User: The target is a BON domain-containing protein from Chloroflexota, possibly just one domain of it. The binder is an antibody Fv.

Target: MDKPTQYQIKIKGHLDDSWKDSFEGMTISNLENGEVLLSGSIQDQSALQGILNRISNLGLTLISVNAASEEETKPKDIE

Starting design: VH: QVQLVQSGAEVKKPGASVKVSCKASGYTFTKYSIHWVRQAPGQGLEWMGEIIPVVGLTNYNEKFKSRVTMTRDTSTSTVYMELSSLRSEDTAVYYCARMVNISRLDLWGQGTTVTVSS VL: DIQMTQSPSSLSASVGDRVTITCRASQGIEDFLAWYQQKPGKAPKLLIYSADNLKTGVPSRFSGSGSGTDFTFTISSLQPEDIATYYCQQSFSIPLTFGQGTKLEIK

Computed backbone of the complex, before any changes:
Amino acid sequence: MDKPTQYQIKIKGHLDDSWKDSFEGMTISNLENGEVLLSGSIQDQSALQGILNRISNLGLTLISVNAASEEETKPKDIE
Amino acid sequence: QVQLVQSGAEVKKPGASVKVSCKASGYTFTKYSIHWVRQAPGQGLEWMGEIIPVVGLTNYNEKFKSRVTMTRDTSTSTVYMELSSLRSEDTAVYYCARMVNISRLDLWGQGTTVTVSS
Amino acid sequence: DIQMTQSPSSLSASVGDRVTITCRASQGIEDFLAWYQQKPGKAPKLLIYSADNLKTGVPSRFSGSGSGTDFTFTISSLQPEDIATYYCQQSFSIPLTFGQGTKLEIK
Repeated sequence: MDKPTQYQIKIKGHLDDSWKDSFEGMTISNLENGEVLLSGSIQDQSALQGILNRISNLGLTLISVNAASEEETKPKDIE
Repeated sequence: QVQLVQSGAEVKKPGASVKVSCKASGYTFTKYSIHWVRQAPGQGLEWMGEIIPVVGLTNYNEKFKSRVTMTRDTSTSTVYMELSSLRSEDTAVYYCARMVNISRLDLWGQGTTVTVSS
Repeated sequence: DIQMTQSPSSLSASVGDRVTITCRASQGIEDFLAWYQQKPGKAPKLLIYSADNLKTGVPSRFSGSGSGTDFTFTISSLQPEDIATYYCQQSFSIPLTFGQGTKLEIK
């Protein structure tokens, strides 16, 4: 059963405004330590792999990938 | 039931290696990183590293990087942490824990006691 | 590495007291701060995440506040079952780091 899942993906590298459309549906937050947090809903495993491949193709470094809780959801887990 | 279940206690001699398993159940294994945290007797908590199961990527605390290896088996929803060249100061309880978002370790294994003595 | 310094290292309080524990980060960690409770022989248990969010099922007498470098954990009315060691932990940067712990006892 595939269902959309909220993820947080942390990467190292800079995403300028020209790359914002490359991660459609994801909120891009620049962290104070120079890392970037991608947050948002990902439809299924294939969509997740597509995002991870895009990160690699852009020469960015993947740091972490974690979903929101399947058991509970808070406003911060969604944003 | 959502849980992490670890392998049993180990007694090792200095110079040996130990491999601790952590089996996840009740949730989608590949959606969350698994972290390893140890606690020496009477001491605080020390982060050893993590593994990202969907891609097998690891991040190790520099302190352990030369001696630790973390792996996963997605078919059994299990992660492993192997610590080599054991010393007496490696005597500790070793925990695995699941990270939710980039904010919290919300689910912990029961702990695996590793005793290193001559 | 981001050092997390808890204060106090131990404290003794009476049932019904308000208990406050502080945690200071050696550099800004925004709100990437969690609080854990650990009882002897048990794994740590998450209480609060993202500085001020109470995990589902945790009693409302527990609360957290702060951002940046200075964080506070409060038990509004201490109960006998709250005897434990409490840890803060930052998830802002690798390596993840914990405070040294605060041992709470009932006097």

How does the design sit on the target?

Expert: Its VH loops lie along the target strand from I63 to A67, with VH K31, S33, N59 and N101 making hydrogen bonds there. VH I102 rests against target Q8, K10 and L37, while VL E30, F32 and F92 meet the stretch from target L31 to N33. Numbering is sequential along each chain. All structures and binding outcomes here are computed rather than measured.

User: If the binder carried VH S33R and VL Y49T, would its binding get stronger?

Expert: No, it is predicted to weaken instead, and the binder sits differently. VH S33, in CDR-H1, hydrogen-bonds to target N66 through its backbone and side chain, whereas arginine lies against target L60. In the VL framework, Y49 only grazes target K74 and D77, and threonine finds no consistent partner. Losing the hold on target N66 may matter, but this variant cannot separate the edits.

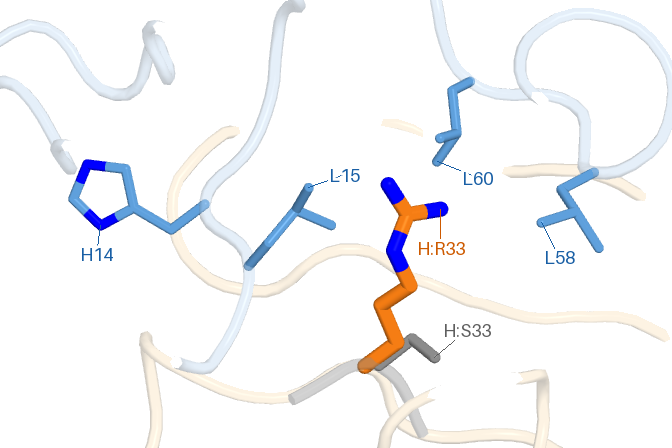
VH S33R near target H14, L15, L58 and L60, with the old binder laid onto the new pose, the old side chain gray, the new one orange and target residues blue. Dashes in these pictures mark polar contacts in a single prediction; the text follows the consensus of the predictions, so the two can differ.

User: Is VH V54L likely to make the binder stickier?

Expert: No, it is predicted to be less sticky. This CDR-H2 valine skims target Q45, L48, Q49 and L52 on a helical surface. Leucine settles against target L48, but VH V2 loses contact with target E71. The longer side chain may nudge the binder out of place.

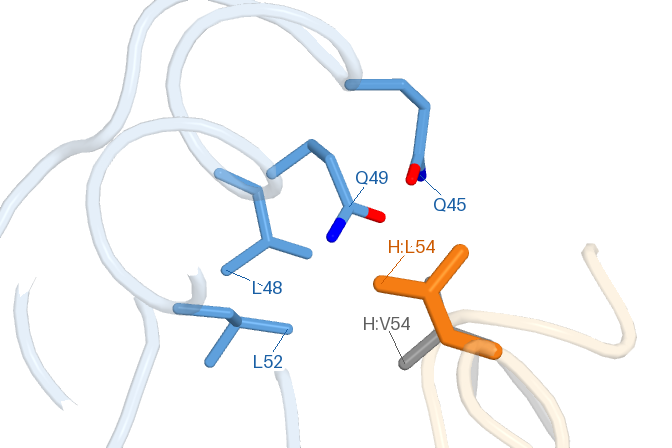
VH V54L beside target Q45, L48, Q49 and L52.

User: If we swap in VH L57Y, does the binder hold on any differently?

Expert: Not really; the modelled hold is about the same, so leucine stays. In CDR-H2, tyrosine leans on target L62, which leucine only brushes. The VL S91 backbone gains a hydrogen bond to target K10, but contacts with target E71 disappear, including the salt bridge from VH R98. Gains and losses may cancel.

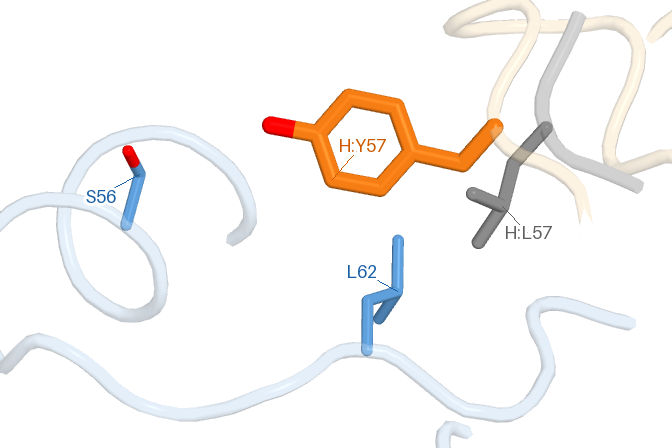
VH L57Y beside target S56 and L62.

User: How does VH K31E stack up against the running best?

Expert: Far behind it in predicted binding. This CDR-H1 lysine hydrogen-bonds to target T5, pairs backbones with target A67 and forms a salt bridge with target E70. With glutamate, the binder cannot be placed reliably. A plausible cause is repulsion from the target's acidic E70 and E71.

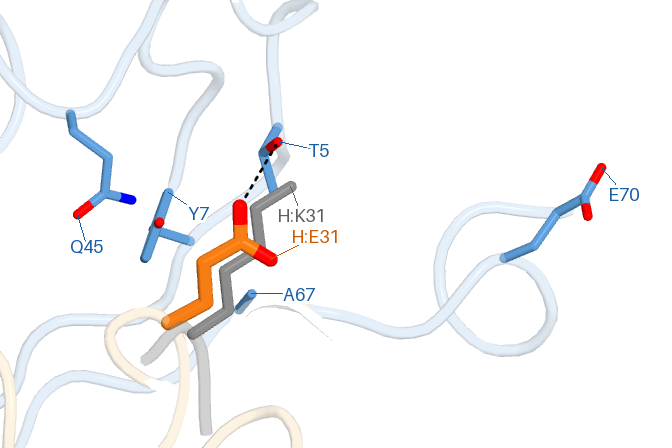
VH K31E with target T5, Y7, A67 and E70.

User: Would binding get stronger with VH I52V?

Expert: Yes, it is predicted to, and this variant becomes the running best. In CDR-H2, isoleucine touches target S64 and V65, while valine keeps only V65. VH L57 now reaches target I63 and VL D52 forms a salt bridge with target K76, though VL E30 and F32 lose contacts with target E32 and L31. Trimming a methyl group may let the loop settle better against the strand.

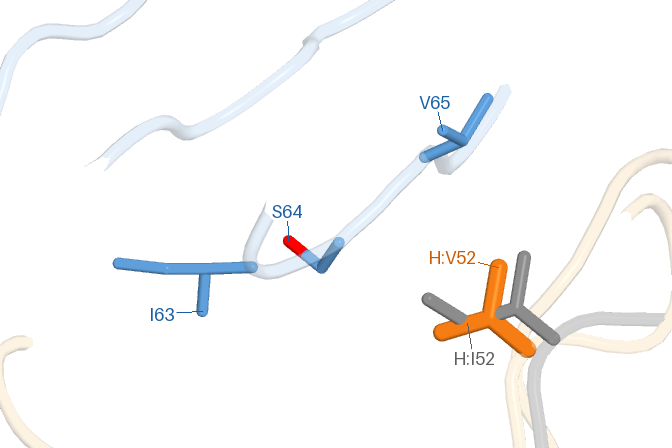
VH I52V beside target I63, S64 and V65.

User: Is VL F92L likely to make the binder stickier?

Expert: Yes, it is expected to be stickier, and the edit joins VH I52V in the running best. In CDR-L3, leucine keeps the backbone hydrogen bonds to target K10 and N33 and still nestles against L31 and N33, giving up target E32. VL E30 and F32 recover their contacts, while the VL D52 salt bridge goes. The smaller side chain may leave CDR-L1 room to return.

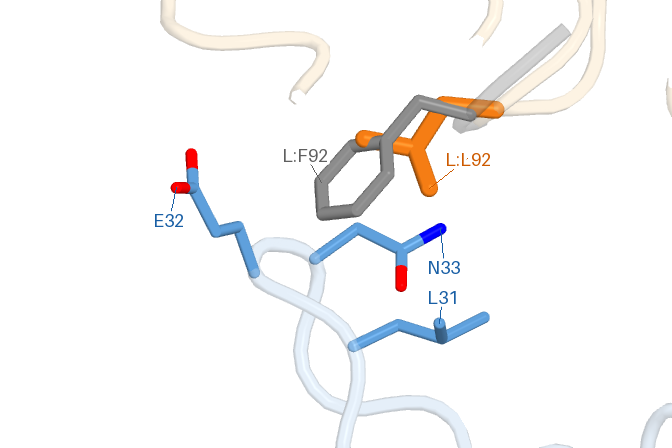
VL F92L beside target L31, E32 and N33.

User: If we swap in VH K31F, does the hold change?

Expert: Yes, the predicted hold is far weaker. Phenylalanine preserves packing with target T5, Y7 and A67 and the backbone pairing, but loses the hydrogen bond to T5 and the salt bridge to E70. VH N101 and I102 also lose backbone hydrogen bonds to target N66 and Q8. Together with the glutamate variant, this suggests that lysine's positive, hydrogen-bonding tip matters.

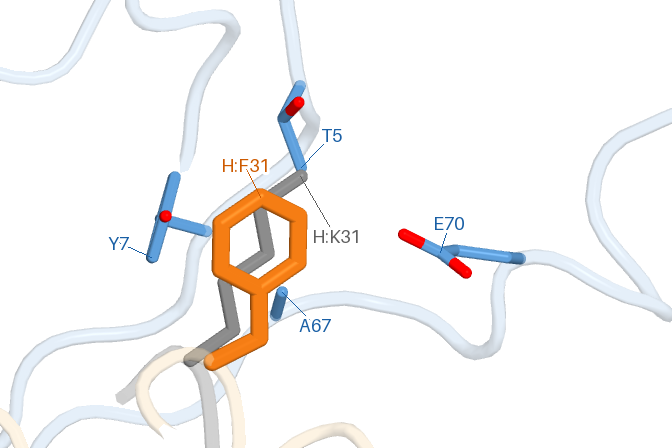
VH K31F with target T5, Y7, A67 and E70.

User: How does VH N59S compare with the running best?

Expert: Roughly level in predicted binding, so it is not kept. This CDR-H2 asparagine hydrogen-bonds to the backbone of target I63, which the shorter serine hardly reaches. That bond appears to contribute little.

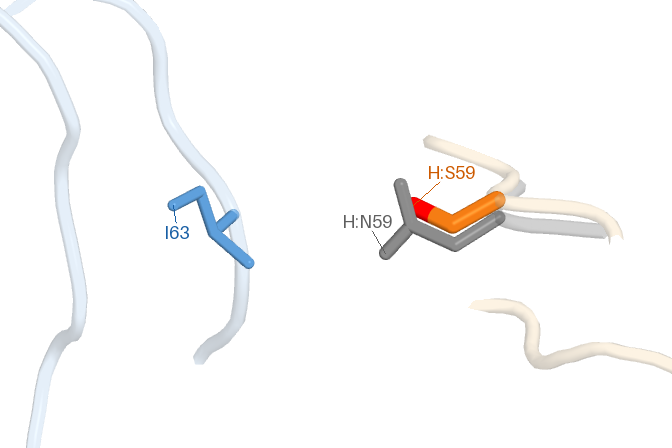
VH N59S beside target I63.

User: If the binder carried VH V52N, would it bind more strongly?

Expert: No, predicted binding weakens sharply. Asparagine replaces valine's nonpolar contact with target V65 by a hydrogen bond to its backbone. VH V54 also leaves target L52, and VH N101 and R104 let go of target D77. The new bond probably cannot repay the cost of taking an amide out of water.

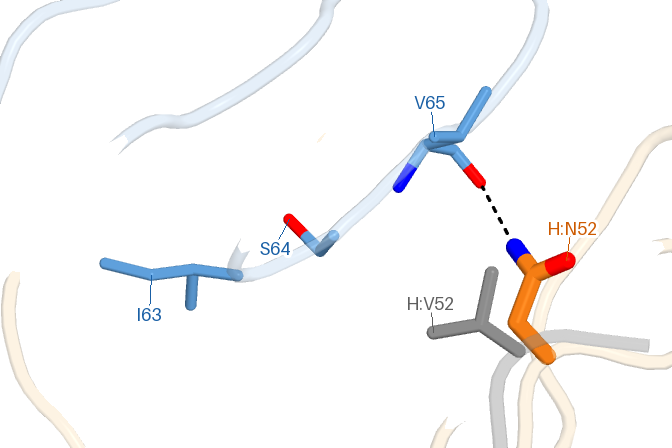
VH V52N beside target I63, S64 and V65.

User: Are VH Y27R and VH L57I together likely to make it stickier?

Expert: No, the pair is modelled as less sticky. In CDR-H1, arginine trades tyrosine's faint contact with target E70 for a salt bridge to target D2. Isoleucine keeps target L62 but loses I63, and VH N101 and R104 lose their bonds to target D77. These losses may outweigh the new bridge, though neither edit can be blamed alone.

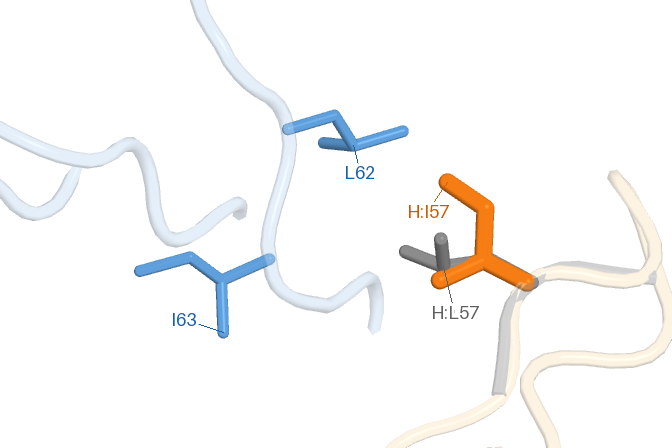
VH L57I beside target L62 and I63.

User: With VH I102Y swapped in, does the binder hold on differently?

Expert: Not really; the computed hold is much as before, and the edit is dropped. In CDR-H3, isoleucine meets target Q8 and L37. Tyrosine extends that packing to target K10, S64 and N66 and hydrogen-bonds to the target backbone at Q8 and S64 through N66. However, VH K31, V100 and N101 each lose some packing, so the ring may gain its contacts at their expense.

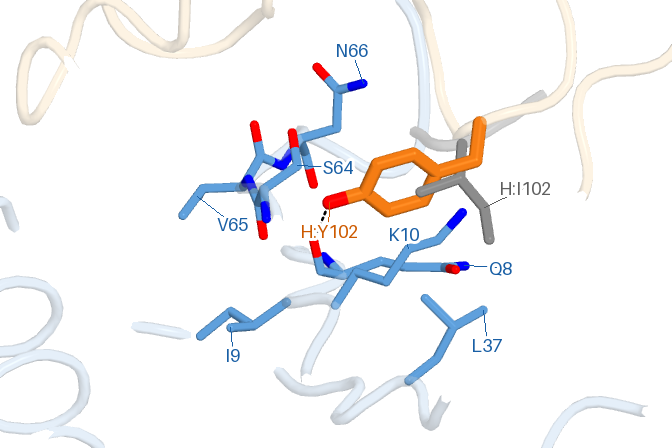
VH I102Y among target Q8, K10, L37, S64, V65 and N66.

User: How does VH S33R alone stack up against the running best?

Expert: Far behind it, by the predictions. Serine hydrogen-bonds to target N66, whereas arginine leaves no dependable model of the complex. Both arginine variants fit the idea that this spot against the strand has little room for a long, charged side chain.

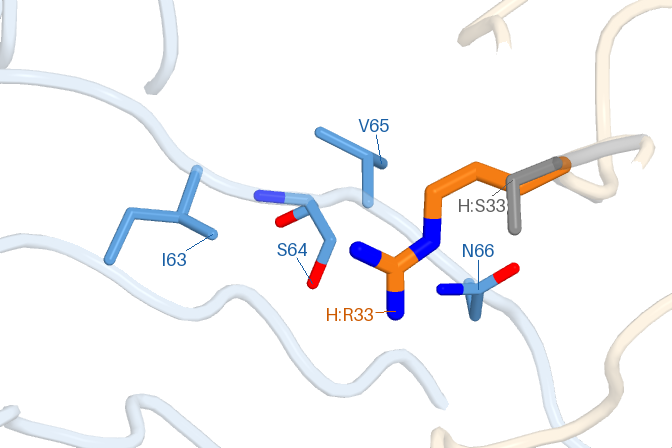
VH S33R, laid onto the earlier design's pose, beside target I63, S64, V65 and N66.

User: If the binder carried VH L57K, would binding strengthen?

Expert: No, it is expected to weaken. Leucine lies against target L62 and I63, which lysine merely brushes, and CDR-H3 loses backbone hydrogen bonds to target N66 and Q8. Since tyrosine is tolerated here, this nonpolar patch probably objects more to charge than to size.

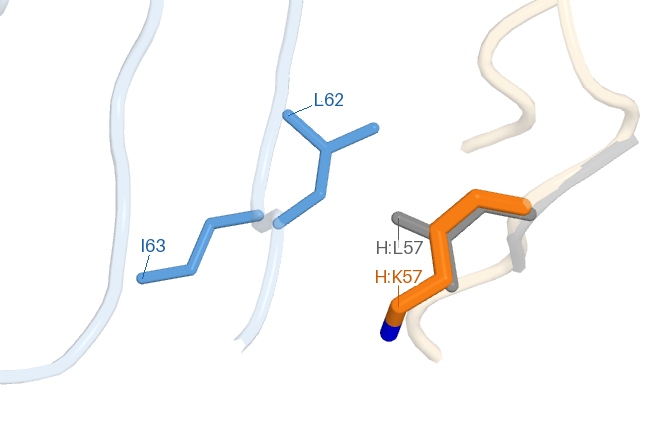
VH L57K beside target L62 and I63.

User: Is VL E30K likely to make the binder stickier?

Expert: No, predicted binding is about unchanged, so glutamate stays. In CDR-L1, it touches target E32 and hydrogen-bonds to its backbone despite their like charges. Lysine removes that repulsion but makes no lasting contact, so the effects may offset each other.

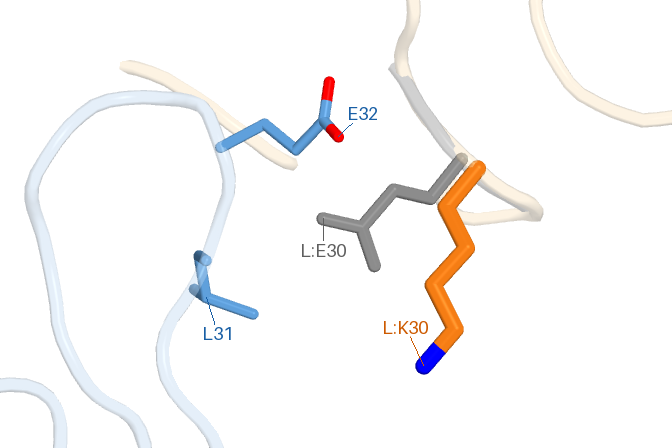
VL E30K beside target L31 and E32.

User: If we swap in VH N101G and VH I102V, does the hold change?

Expert: Yes, the binder is predicted to hold on better, and both edits are kept. Glycine retains the backbone hydrogen bonds to target N66 and A67 while shedding asparagine's contacts with target Q8, A68 and D77. Valine keeps target Q8 and L37 and adds K10. VH T28 and K31 now engage target E71, while salt bridges to target K76 and D77 go. A slimmer CDR-H3 may seat more easily, but neither edit can be credited alone.

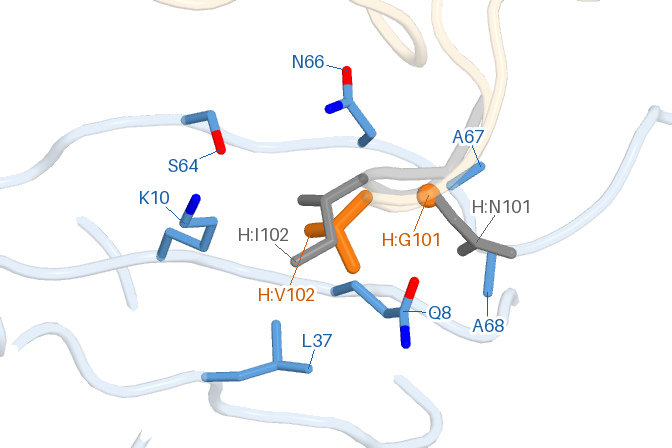
VH N101G and I102V with target Q8, K10, L37, N66, A67 and A68.

User: Which design is best overall?

Expert: The one carrying VH I52V, N101G and I102V with VL F92L. It is predicted to bind far better than the start, with a confidently modelled interface.

Final design: VH: QVQLVQSGAEVKKPGASVKVSCKASGYTFTKYSIHWVRQAPGQGLEWMGEIVPVVGLTNYNEKFKSRVTMTRDTSTSTVYMELSSLRSEDTAVYYCARMVGVSRLDLWGQGTTVTVSS VL: DIQMTQSPSSLSASVGDRVTITCRASQGIEDFLAWYQQKPGKAPKLLIYSADNLKTGVPSRFSGSGSGTDFTFTISSLQPEDIATYYCQQSLSIPLTFGQGTKLEIK

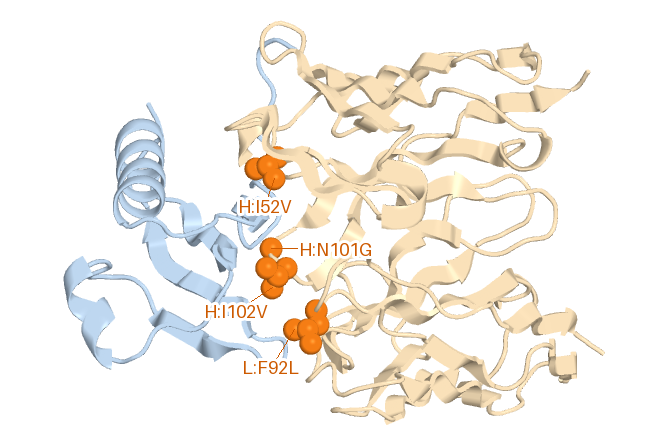
The whole final complex, with the target pale blue, the binder pale orange and side chains that differ from the start as orange spheres.

User: What does this target want from a binder?

Expert: The predictions favor a close fit along target I63 to A67. They favor lysine at VH 31, near target T5 and the acidic E70 and E71, and serine at VH 33 to hydrogen-bond with target N66. Nonpolar side chains of modest size suit the surrounding patches: valine at VH 52 and 54, and leucine at VH 57 and VL 92. Glycine and valine are favored as a pair at VH 101 and 102, where the backbone does the hydrogen bonding. VH 59 and VL 30 appear more forgiving.

The predictions argue against removing the positive charge at VH 31, and against arginine at VH 33, asparagine at VH 52, leucine at VH 54 or lysine at VH 57. Extra contacts from a larger side chain do not by themselves improve predicted binding.